# Swapping residues in a minibinder for a bacterial effector binding domain

The target was the effector binding domain of a bacterial transcription activator from Rhodobacterales.

Target sequence: MTDIPALEGSMSLPRIQHFPEQPVLVRHADLSMAEIASIDSKGSAILQDVLSYLDANGIEERGAAFFRYDVVDMDGVMSMSFGAQVAEGTLGSDDIRAEILPAGRYVTLNHHGHPDELYDVTVMLMAWAEVRGLRWDVEETPAGDRFAARLEFYHNGPEDPPEQWTSEIRIRLRD

Starting binder sequence: MPRFLRGLSRKQKIKLVIKLLIFFQAEIDEIDDDDDDDDDDDDDDEALKDFDGFLEFSEKLINDP

Modelled complex:
Amino acid sequence: MTDIPALEGSMSLPRIQHFPEQPVLVRHADLSMAEIASIDSKGSAILQDVLSYLDANGIEERGAAFFRYDVVDMDGVMSMSFGAQVAEGTLGSDDIRAEILPAGRYVTLNHHGHPDELYDVTVMLMAWAEVRGLRWDVEETPAGDRFAARLEFYHNGPEDPPEQWTSEIRIRLRD
Amino acid sequence: MPRFLRGLSRKQKIKLVIKLLIFFQAEIDEIDDDDDDDDDDDDDDEALKDFDGFLEFSEKLINDP
């Protein structure tokens, strides 16, 4: 795998991968731009609530935890989901919803380094796709851009220093 | 102009173009590193089409205020 410099860290070359459906448990939150400024702490707290639910109910994680960007409006409210991958048929609650990440083709990228770099890395991934005429599975709405699946997975351990994080971006392409 | 590109300064746009060139170099290098058979020669034509897309994208990006 070719390792390419990011800002301070490194990133893989973007590629197209096919993924099957993936059951998840998520908590949804609408975040202001002020809250997005502190997303590392805010998102971690929300994700911890999801992981505590799994632990309390004896549910085994089946992969990395993730943030999902549901509706993107850089001038307003960001609708996001925070979740864990689970086995098919796992039950949620009113506040922690059972959902399925859609199967399909995704543009993917792995990043090693501080998660503060992920915005710039995502811009690079999107430009890579634009050059190739690829089309995102996204819909323009009055609330912003609604993505079918725009995901950040965190593969690092919770105690790893941020500059050593290993993260994965997946953004679904239109069929 | 795609929405994710809005608000970039000229310096940021140039840096993005440079990164895309690095991607093309890395993609070409991966083609050369594969255990390459004659039936994979179509990959070079794909790279040339992608480079044309890059030139078009870069022109639009740099010329957009």

Every structure and outcome here came from computed predictions of the interface, not from measurements of affinity.

## Trial 1: F23G and E27K

These swaps replaced Phe23 and Glu27 in the binder's first helix. The starting design had no reliable placement on the target, so neither residue had known partners. The predicted effect on binding was negative. The variant could not be placed reliably either, leaving no contacts to explain the loss, and the starting design remained the current lead.

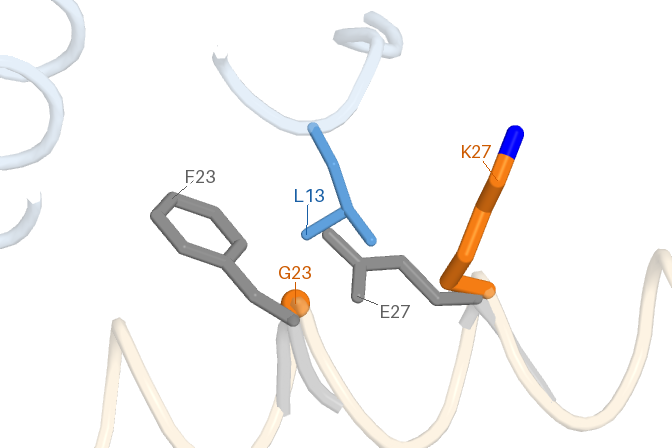
F23G and E27K near target Leu13, with the old binder overlaid on the new pose, old side chains in gray, new ones in orange and target residues in blue. Each close-up shows one of several predicted models, with close polar atoms joined by dashes; the description keeps to bonds found in a majority of the models.

## Trial 2: F4V

This trial looked at F4V, which shrank Phe4 in the binder's opening loop, another residue without known partners. The predicted call was reduced binding. The pose stayed uncertain, so the cost of removing the ring could not be traced to a contact, and the swap was dropped.

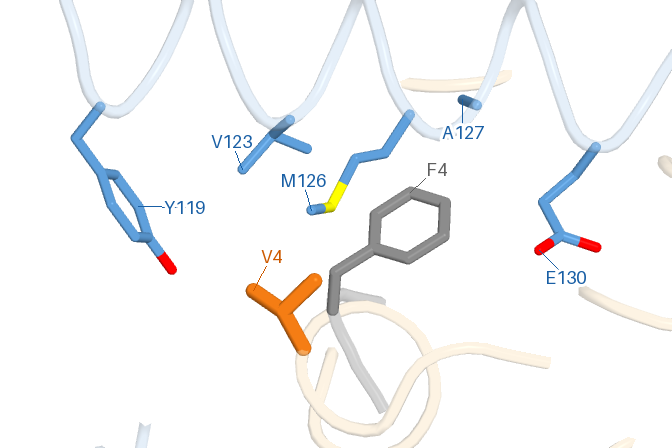
F4V with target Tyr119, Val123, Met126, Ala127 and Glu130.

## Trial 3: F4N, L20I and F57L

Binder Phe4 became polar asparagine, Leu20 in the first helix became isoleucine, and Phe57 in the second became leucine. None had dependable contacts beforehand. According to the structural model, the combination decreased binding. No trustworthy pose emerged to suggest which swap was responsible, and all were discarded.

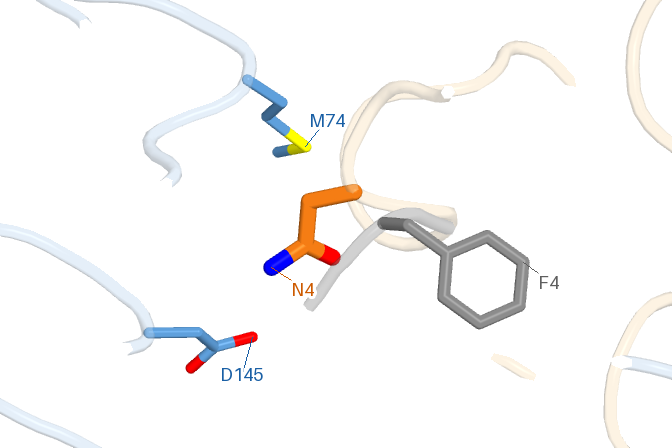
F4N near target Met74 and Asp145, with the old binder overlaid on the new pose.

## Trial 4: R3H, F54V and F57Q

These swaps replaced Arg3 in the binder's loop and removed the rings of Phe54 and Phe57 from its second helix, all without established partners. The computed binding call was a loss. The placement was again too uncertain to offer a reason, and the starting design stayed the current lead.

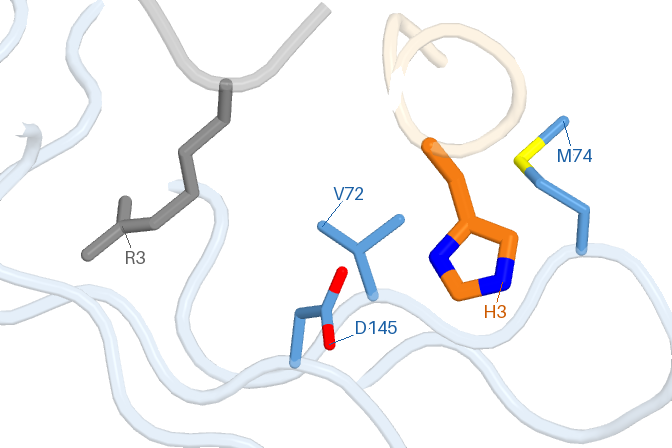
R3H near target Val72, Met74 and Asp145, with the old binder overlaid on the new pose.

## Trial 5: F23I

Binder Phe23, still without defined contacts, became isoleucine, a smaller, branched hydrophobic residue. The predicted effect on binding was strongly positive.

The binder now took a well-defined pose, with Ile23 against target Ile4, Pro14 and Met124. This nonpolar patch probably accommodated a compact side chain better than a broad ring, while the glycine tried earlier would have offered nothing to fill it. The F23I design became the current lead.

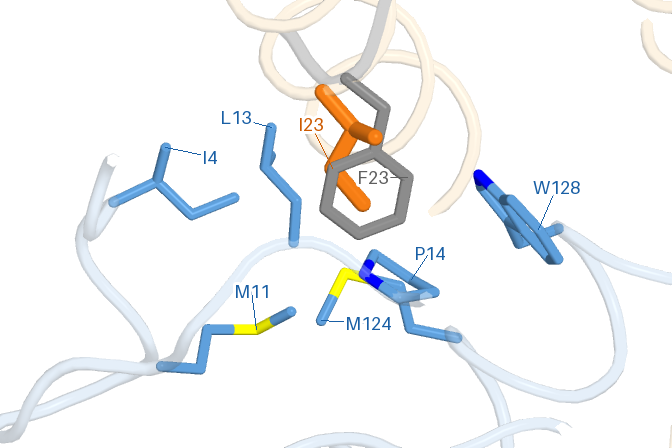
F23I among target Ile4, Met11, Leu13, Pro14, Met124 and Trp128.

## Trial 6: P2G, L5Y and K19R

Before these swaps, binder Pro2 rested on target Glu130, and binder Leu5 had no consistent partner. Binder Lys19 lay against target Met124 and hydrogen-bonded to the backbone of target Pro5. The prediction for the three swaps was sharply reduced binding.

The defined pose disappeared. Glycine may have loosened a loop that proline had stiffened, or arginine may have been too bulky at position 19, but the trial could not separate the causes. None was kept.

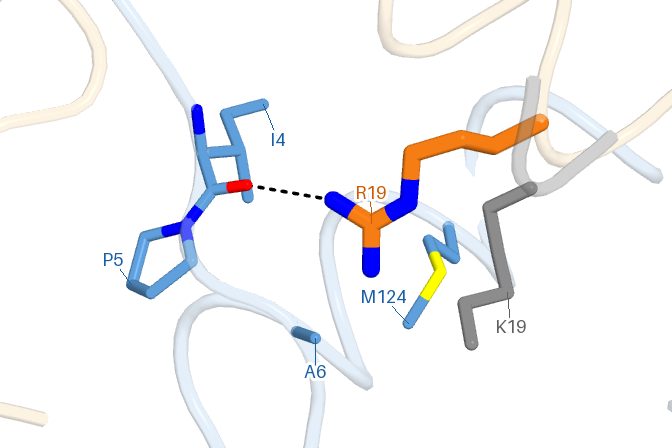
K19R with target Ile4, Pro5, Ala6 and Met124.

## Trial 7: P2A and F54Y

Alanine replaced binder Pro2, the neighbor of target Glu130, and tyrosine replaced binder Phe54, which grazed target Val131. In the structural model, the pair greatly decreased binding.

Once more the binder had no dependable placement. Both trials that removed Pro2 ended this way, hinting that its rigid ring organized the loop, although neither changed it alone. The current lead stood.

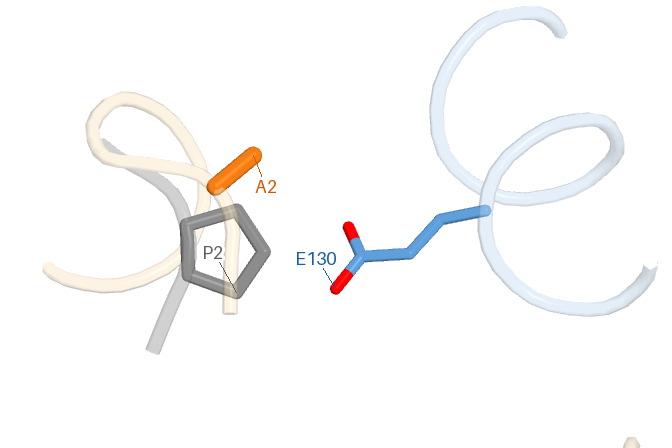
P2A beside target Glu130.

## Trial 8: R3K and K19Q

R3K kept the positive charge of binder Arg3, which formed a salt bridge with target Asp145. K19Q removed the charge of binder Lys19, which touched target Met124 and the Pro5 backbone. The modelled binding call was a gain.

Lys3 formed salt bridges with target Glu140 and Asp145, Gln19 leaned on target Ile4, and binder Phe24 gained contact with target Trp128. Better charge pairing or a shorter, neutral residue beside the nonpolar patch could have helped. Both swaps were carried forward.

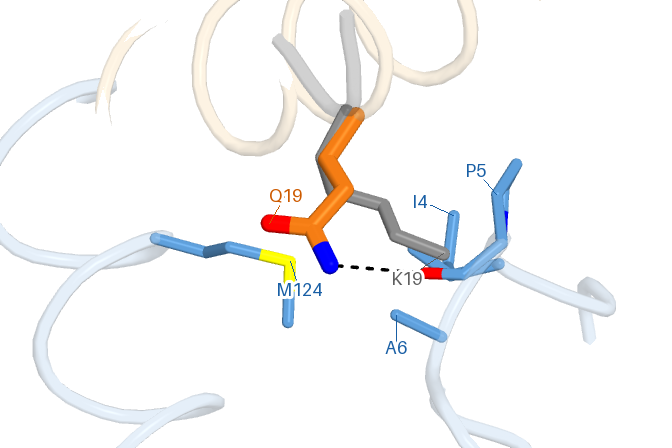
K19Q with target Ile4, Pro5, Ala6 and Met124.

## Trial 9: A26W

Binder Ala26, in the first helix against target Leu13, became tryptophan. The computed effect on binding was negative.

Trp26 still met Leu13 and also reached target Thr2, but binder Ile22 lost its contact with target Ile4. The large ring may have nudged the target's N-terminal loop away from the helix, so that an added contact cost a more useful one. Alanine was retained.

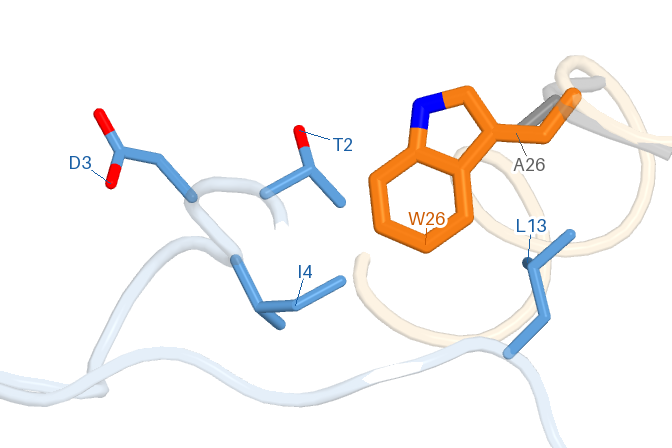
A26W with target Thr2, Asp3, Ile4 and Leu13.

## Trial 10: F4Y, A26F and F57L

This trial looked at three binder residues: Phe4, which covered target Val123, Met126 and Ala127; Ala26, which met target Leu13; and Phe57, which lay across target Ala127, Glu130 and Val131. The predicted call for the swaps was reduced binding.

Tyr4 added hydrogen bonds to target Glu130 and the Met126 backbone, and Phe26 extended to target Thr2 and Ile4. However, Leu57 no longer reached Glu130, and binder Phe24 parted from target Trp128. The lost packing may have outweighed the new hydrogen bonds, which must compete with water. The current lead was unchanged.

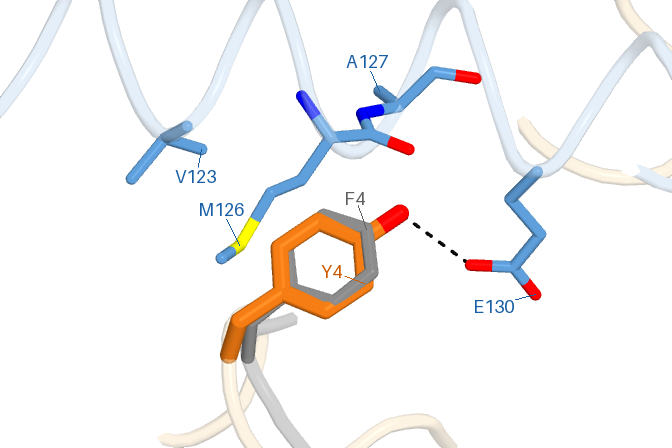
F4Y with target Val123, Met126, Ala127 and Glu130.

## Trial 11: Q19H and E30D

In the binder's first helix, Gln19, next to target Ile4, became histidine, and Glu30, which brushed target Leu13, became aspartate. According to the structural model, the pair decreased binding.

His19 touched target Met124 instead of Ile4, and Asp30 had no lasting contact, though binder Phe24 gained target Arg132. A stiff ring at 19 or shorter reach at 30 could have been responsible. Neither swap was kept.

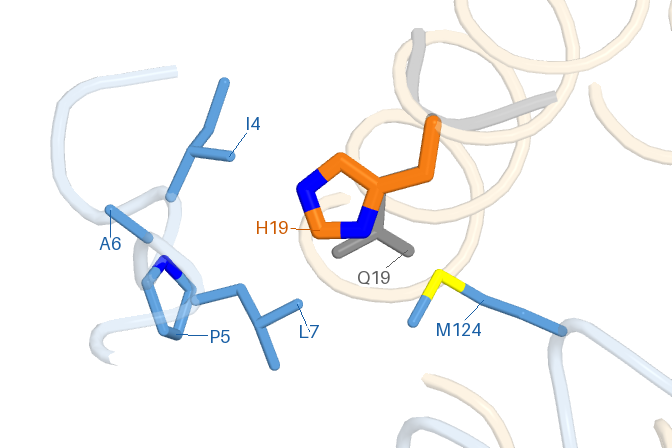
Q19H with target Ile4, Pro5, Ala6, Leu7 and Met124.

## Trial 12: L16I, I23R and G53A

The binder residues replaced were Leu16, against target Met124 and Ala127; Ile23, then against target Leu13 and Pro14; and Gly53, just within reach of target Val131. The predicted binding call was a large loss.

Ile16 shifted to target Val123, and Ala53 still only skimmed Val131. Arg23 lay along target Met11 and Leu13 and hydrogen-bonded to the Met11 backbone. Meanwhile, binder Ile22 lost target Ile4, and binder Phe24 lost target Trp128 and Val131. A long, charged residue in the nonpolar patch was a plausible cause, though not an isolated one. All three swaps were dropped.

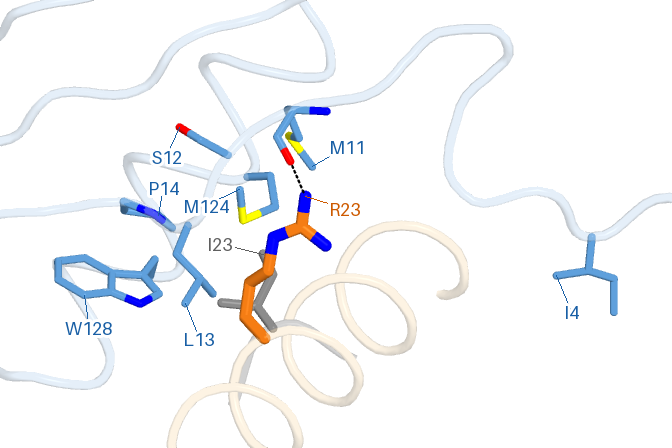
I23R among target Ile4, Met11, Leu13, Pro14, Met124 and Trp128.

## Trial 13: G53R

Gly53 in the binder's second helix, in marginal contact with target Val131, became arginine. The predicted effect on binding was positive.

Arg53 made fuller contact with Val131, although binder Ile23 slipped off target Pro14. Arginine's long hydrocarbon stem probably covered the valine in a way that glycine and alanine could not, and replacing glycine may also have steadied the helix. The swap joined the current lead.

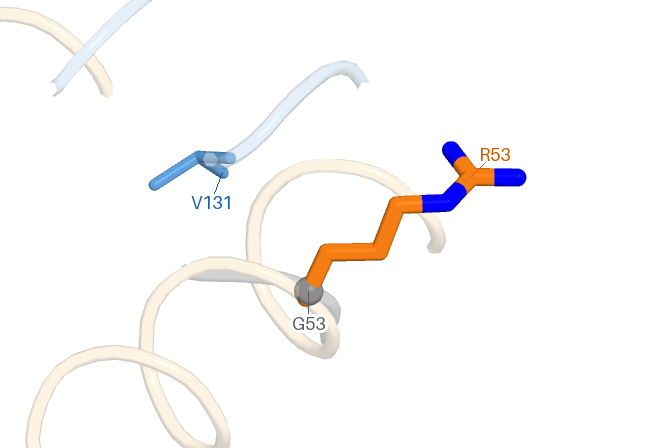
G53R beside target Val131.

## Trial 14: L8M, Q12E and D44L

These swaps changed binder Leu8 in the loop, Gln12 in the first helix and Asp44 in the second, none of which consistently touched the target. The prediction came back as enhanced binding.

The new residues had no regular partners either, so contacts did not explain the gain. An effect on the binder's own fold was possible. All three were carried forward.

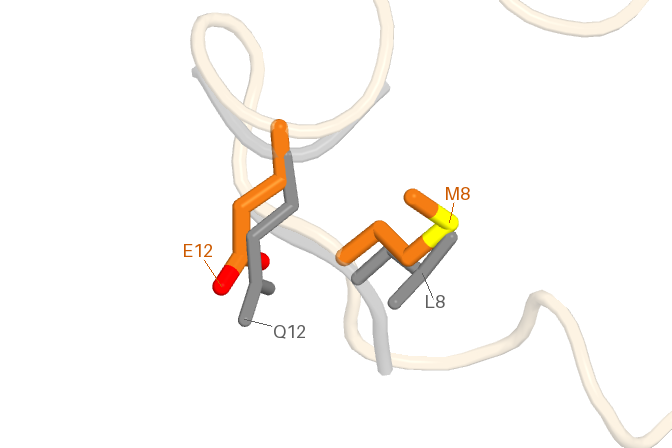
L8M and Q12E, with no target residue near enough to be drawn.

## Trial 15: F24L, R53Q and F54L

Before these swaps, binder Phe24 sat against target Trp128 and Val131. Binder Arg53 also pressed on Val131, while binder Phe54 only grazed it. According to the structural model, the combination left binding about the same.

Leu24 merely brushed target Arg132, but Gln53 and Leu54 both contacted Val131. Elsewhere, binder Lys15, Gln19 and Phe57 lost their links to target Ala6, Pro5 and Ala127, respectively. Closer packing at 54 may have offset these losses. The current lead stayed as it was.

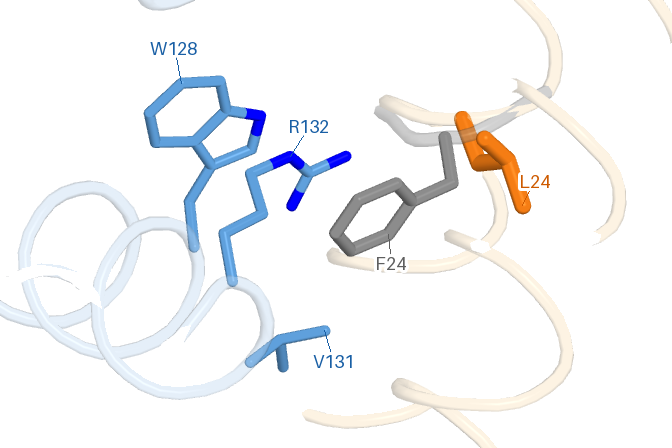
F24L with target Trp128, Val131 and Arg132.

## Trial 16: S9T, Q19G and D40Y

Binder Ser9 and Asp40 had no persistent target contacts. Binder Gln19 by then touched target Ile4 and Met124 and hydrogen-bonded to the Pro5 backbone. The computed binding call for the three swaps was a gain.

Thr9 and Tyr40 found no stable partners, and Gly19 only skimmed Ile4 and Met124. Yet binder Ile23 regained target Pro14, and binder Phe24 added target Arg132. Removing the side chain at 19 may have let the helix settle closer, consistent with the poorer predictions for designs carrying arginine or histidine there, though that position was never changed alone. This design became the current lead.

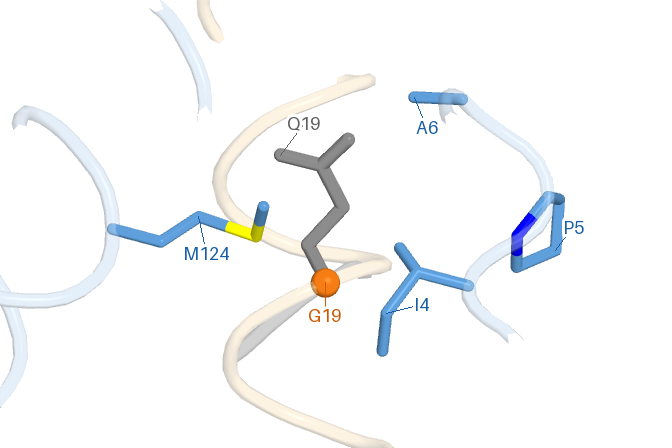
Q19G with target Ile4, Pro5, Ala6 and Met124.

## Trial 17: L16V

Binder Leu16, nestled against target Val123, Met124 and Ala127, was shortened to valine. The modelled effect on binding was negative.

Val16 made only faint contact with Val123 and Ala127. Binder Met8 picked up Val123, but binder Ile23 lost Met124. Valine, like the isoleucine tried earlier, branches next to the backbone, and probably could not put bulk where leucine's forked tip did. Leucine was retained.

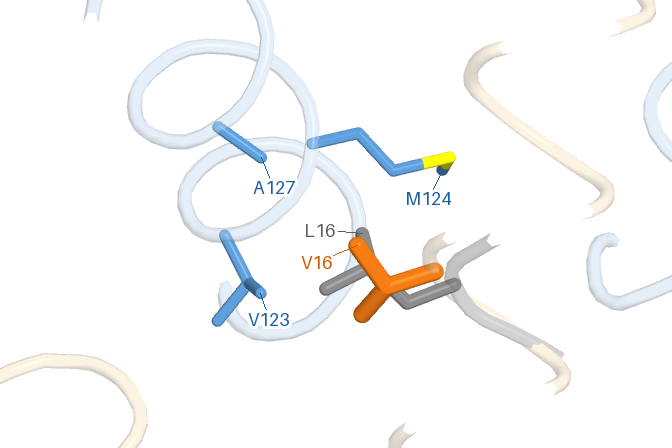
L16V with target Val123, Met124 and Ala127.

## Trial 18: F4V and I23A

This trial looked at shrinking binder Phe4, which covered target Val123, Met126 and Ala127, together with binder Ile23, which met target Met11, Pro14 and Met124. The predicted call was greatly reduced binding.

Val4 kept only Met126, and Ala23 scarcely reached target Leu13. Binder Phe24 lost target Trp128, Val131 and Arg132. A new salt bridge from binder Glu27 to Arg132 apparently could not replace so much hydrophobic packing. Both swaps probably contributed, and neither was kept.

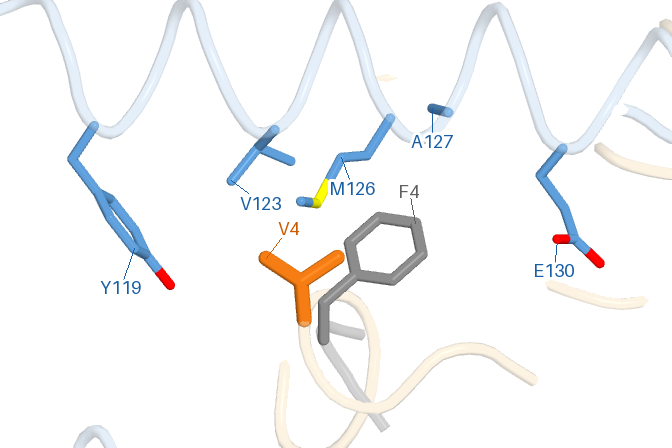
F4V with target Tyr119, Val123, Met126, Ala127 and Glu130.

## The best design and what the predictions favored

The best design came from trial 16 and was predicted to bind far better than the start, with a confidently modelled interface. It carried R3K, L8M, S9T, Q12E, K19G, F23I, D40Y, D44L and G53R.

Final binder sequence: MPKFLRGMTRKEKIKLVIGLLIIFQAEIDEIDDDDDDDDYDDDLDEALKDFDRFLEFSEKLINDP

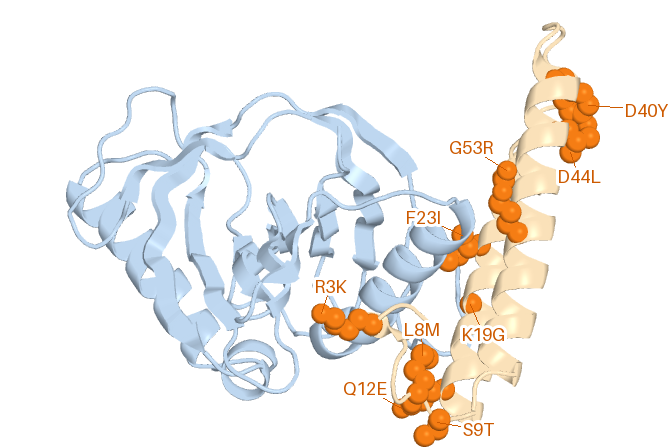
The whole final complex, with the target in pale blue, the binder in pale orange and side chains that differ from the start as orange spheres.

The predictions favored a mostly hydrophobic binder face covering the target helix from Val123 to Arg132 and the neighboring N-terminal loop. Single swaps gave the clearest preferences in the binder: compact, nonpolar isoleucine at 23, leucine at 16, phenylalanine at 4, small alanine at 26, and a long side chain such as arginine at 53 to reach target Val131.

Combined swaps and modelled contacts gave softer support for proline at binder position 2, a positive charge at 3 facing target Asp145, and little bulk at 19. Binder Leu20, Phe24 and Phe57 extended the cover over the target helix, while binder Ile18 and Ile22 met the target loop around Pro5. Polar links completed the interface, with binder Glu27 hydrogen-bonded to target Trp128 and binder Asp50 paired with target Arg132.

The predictions argued against valine at binder positions 4 and 16 and large rings at 26. On the evidence of combined swaps, they also argued against replacing Pro2 or putting a charged or tiny residue at 23. Overall, they favored preserving close nonpolar packing over adding hydrogen bonds or salt bridges at its expense.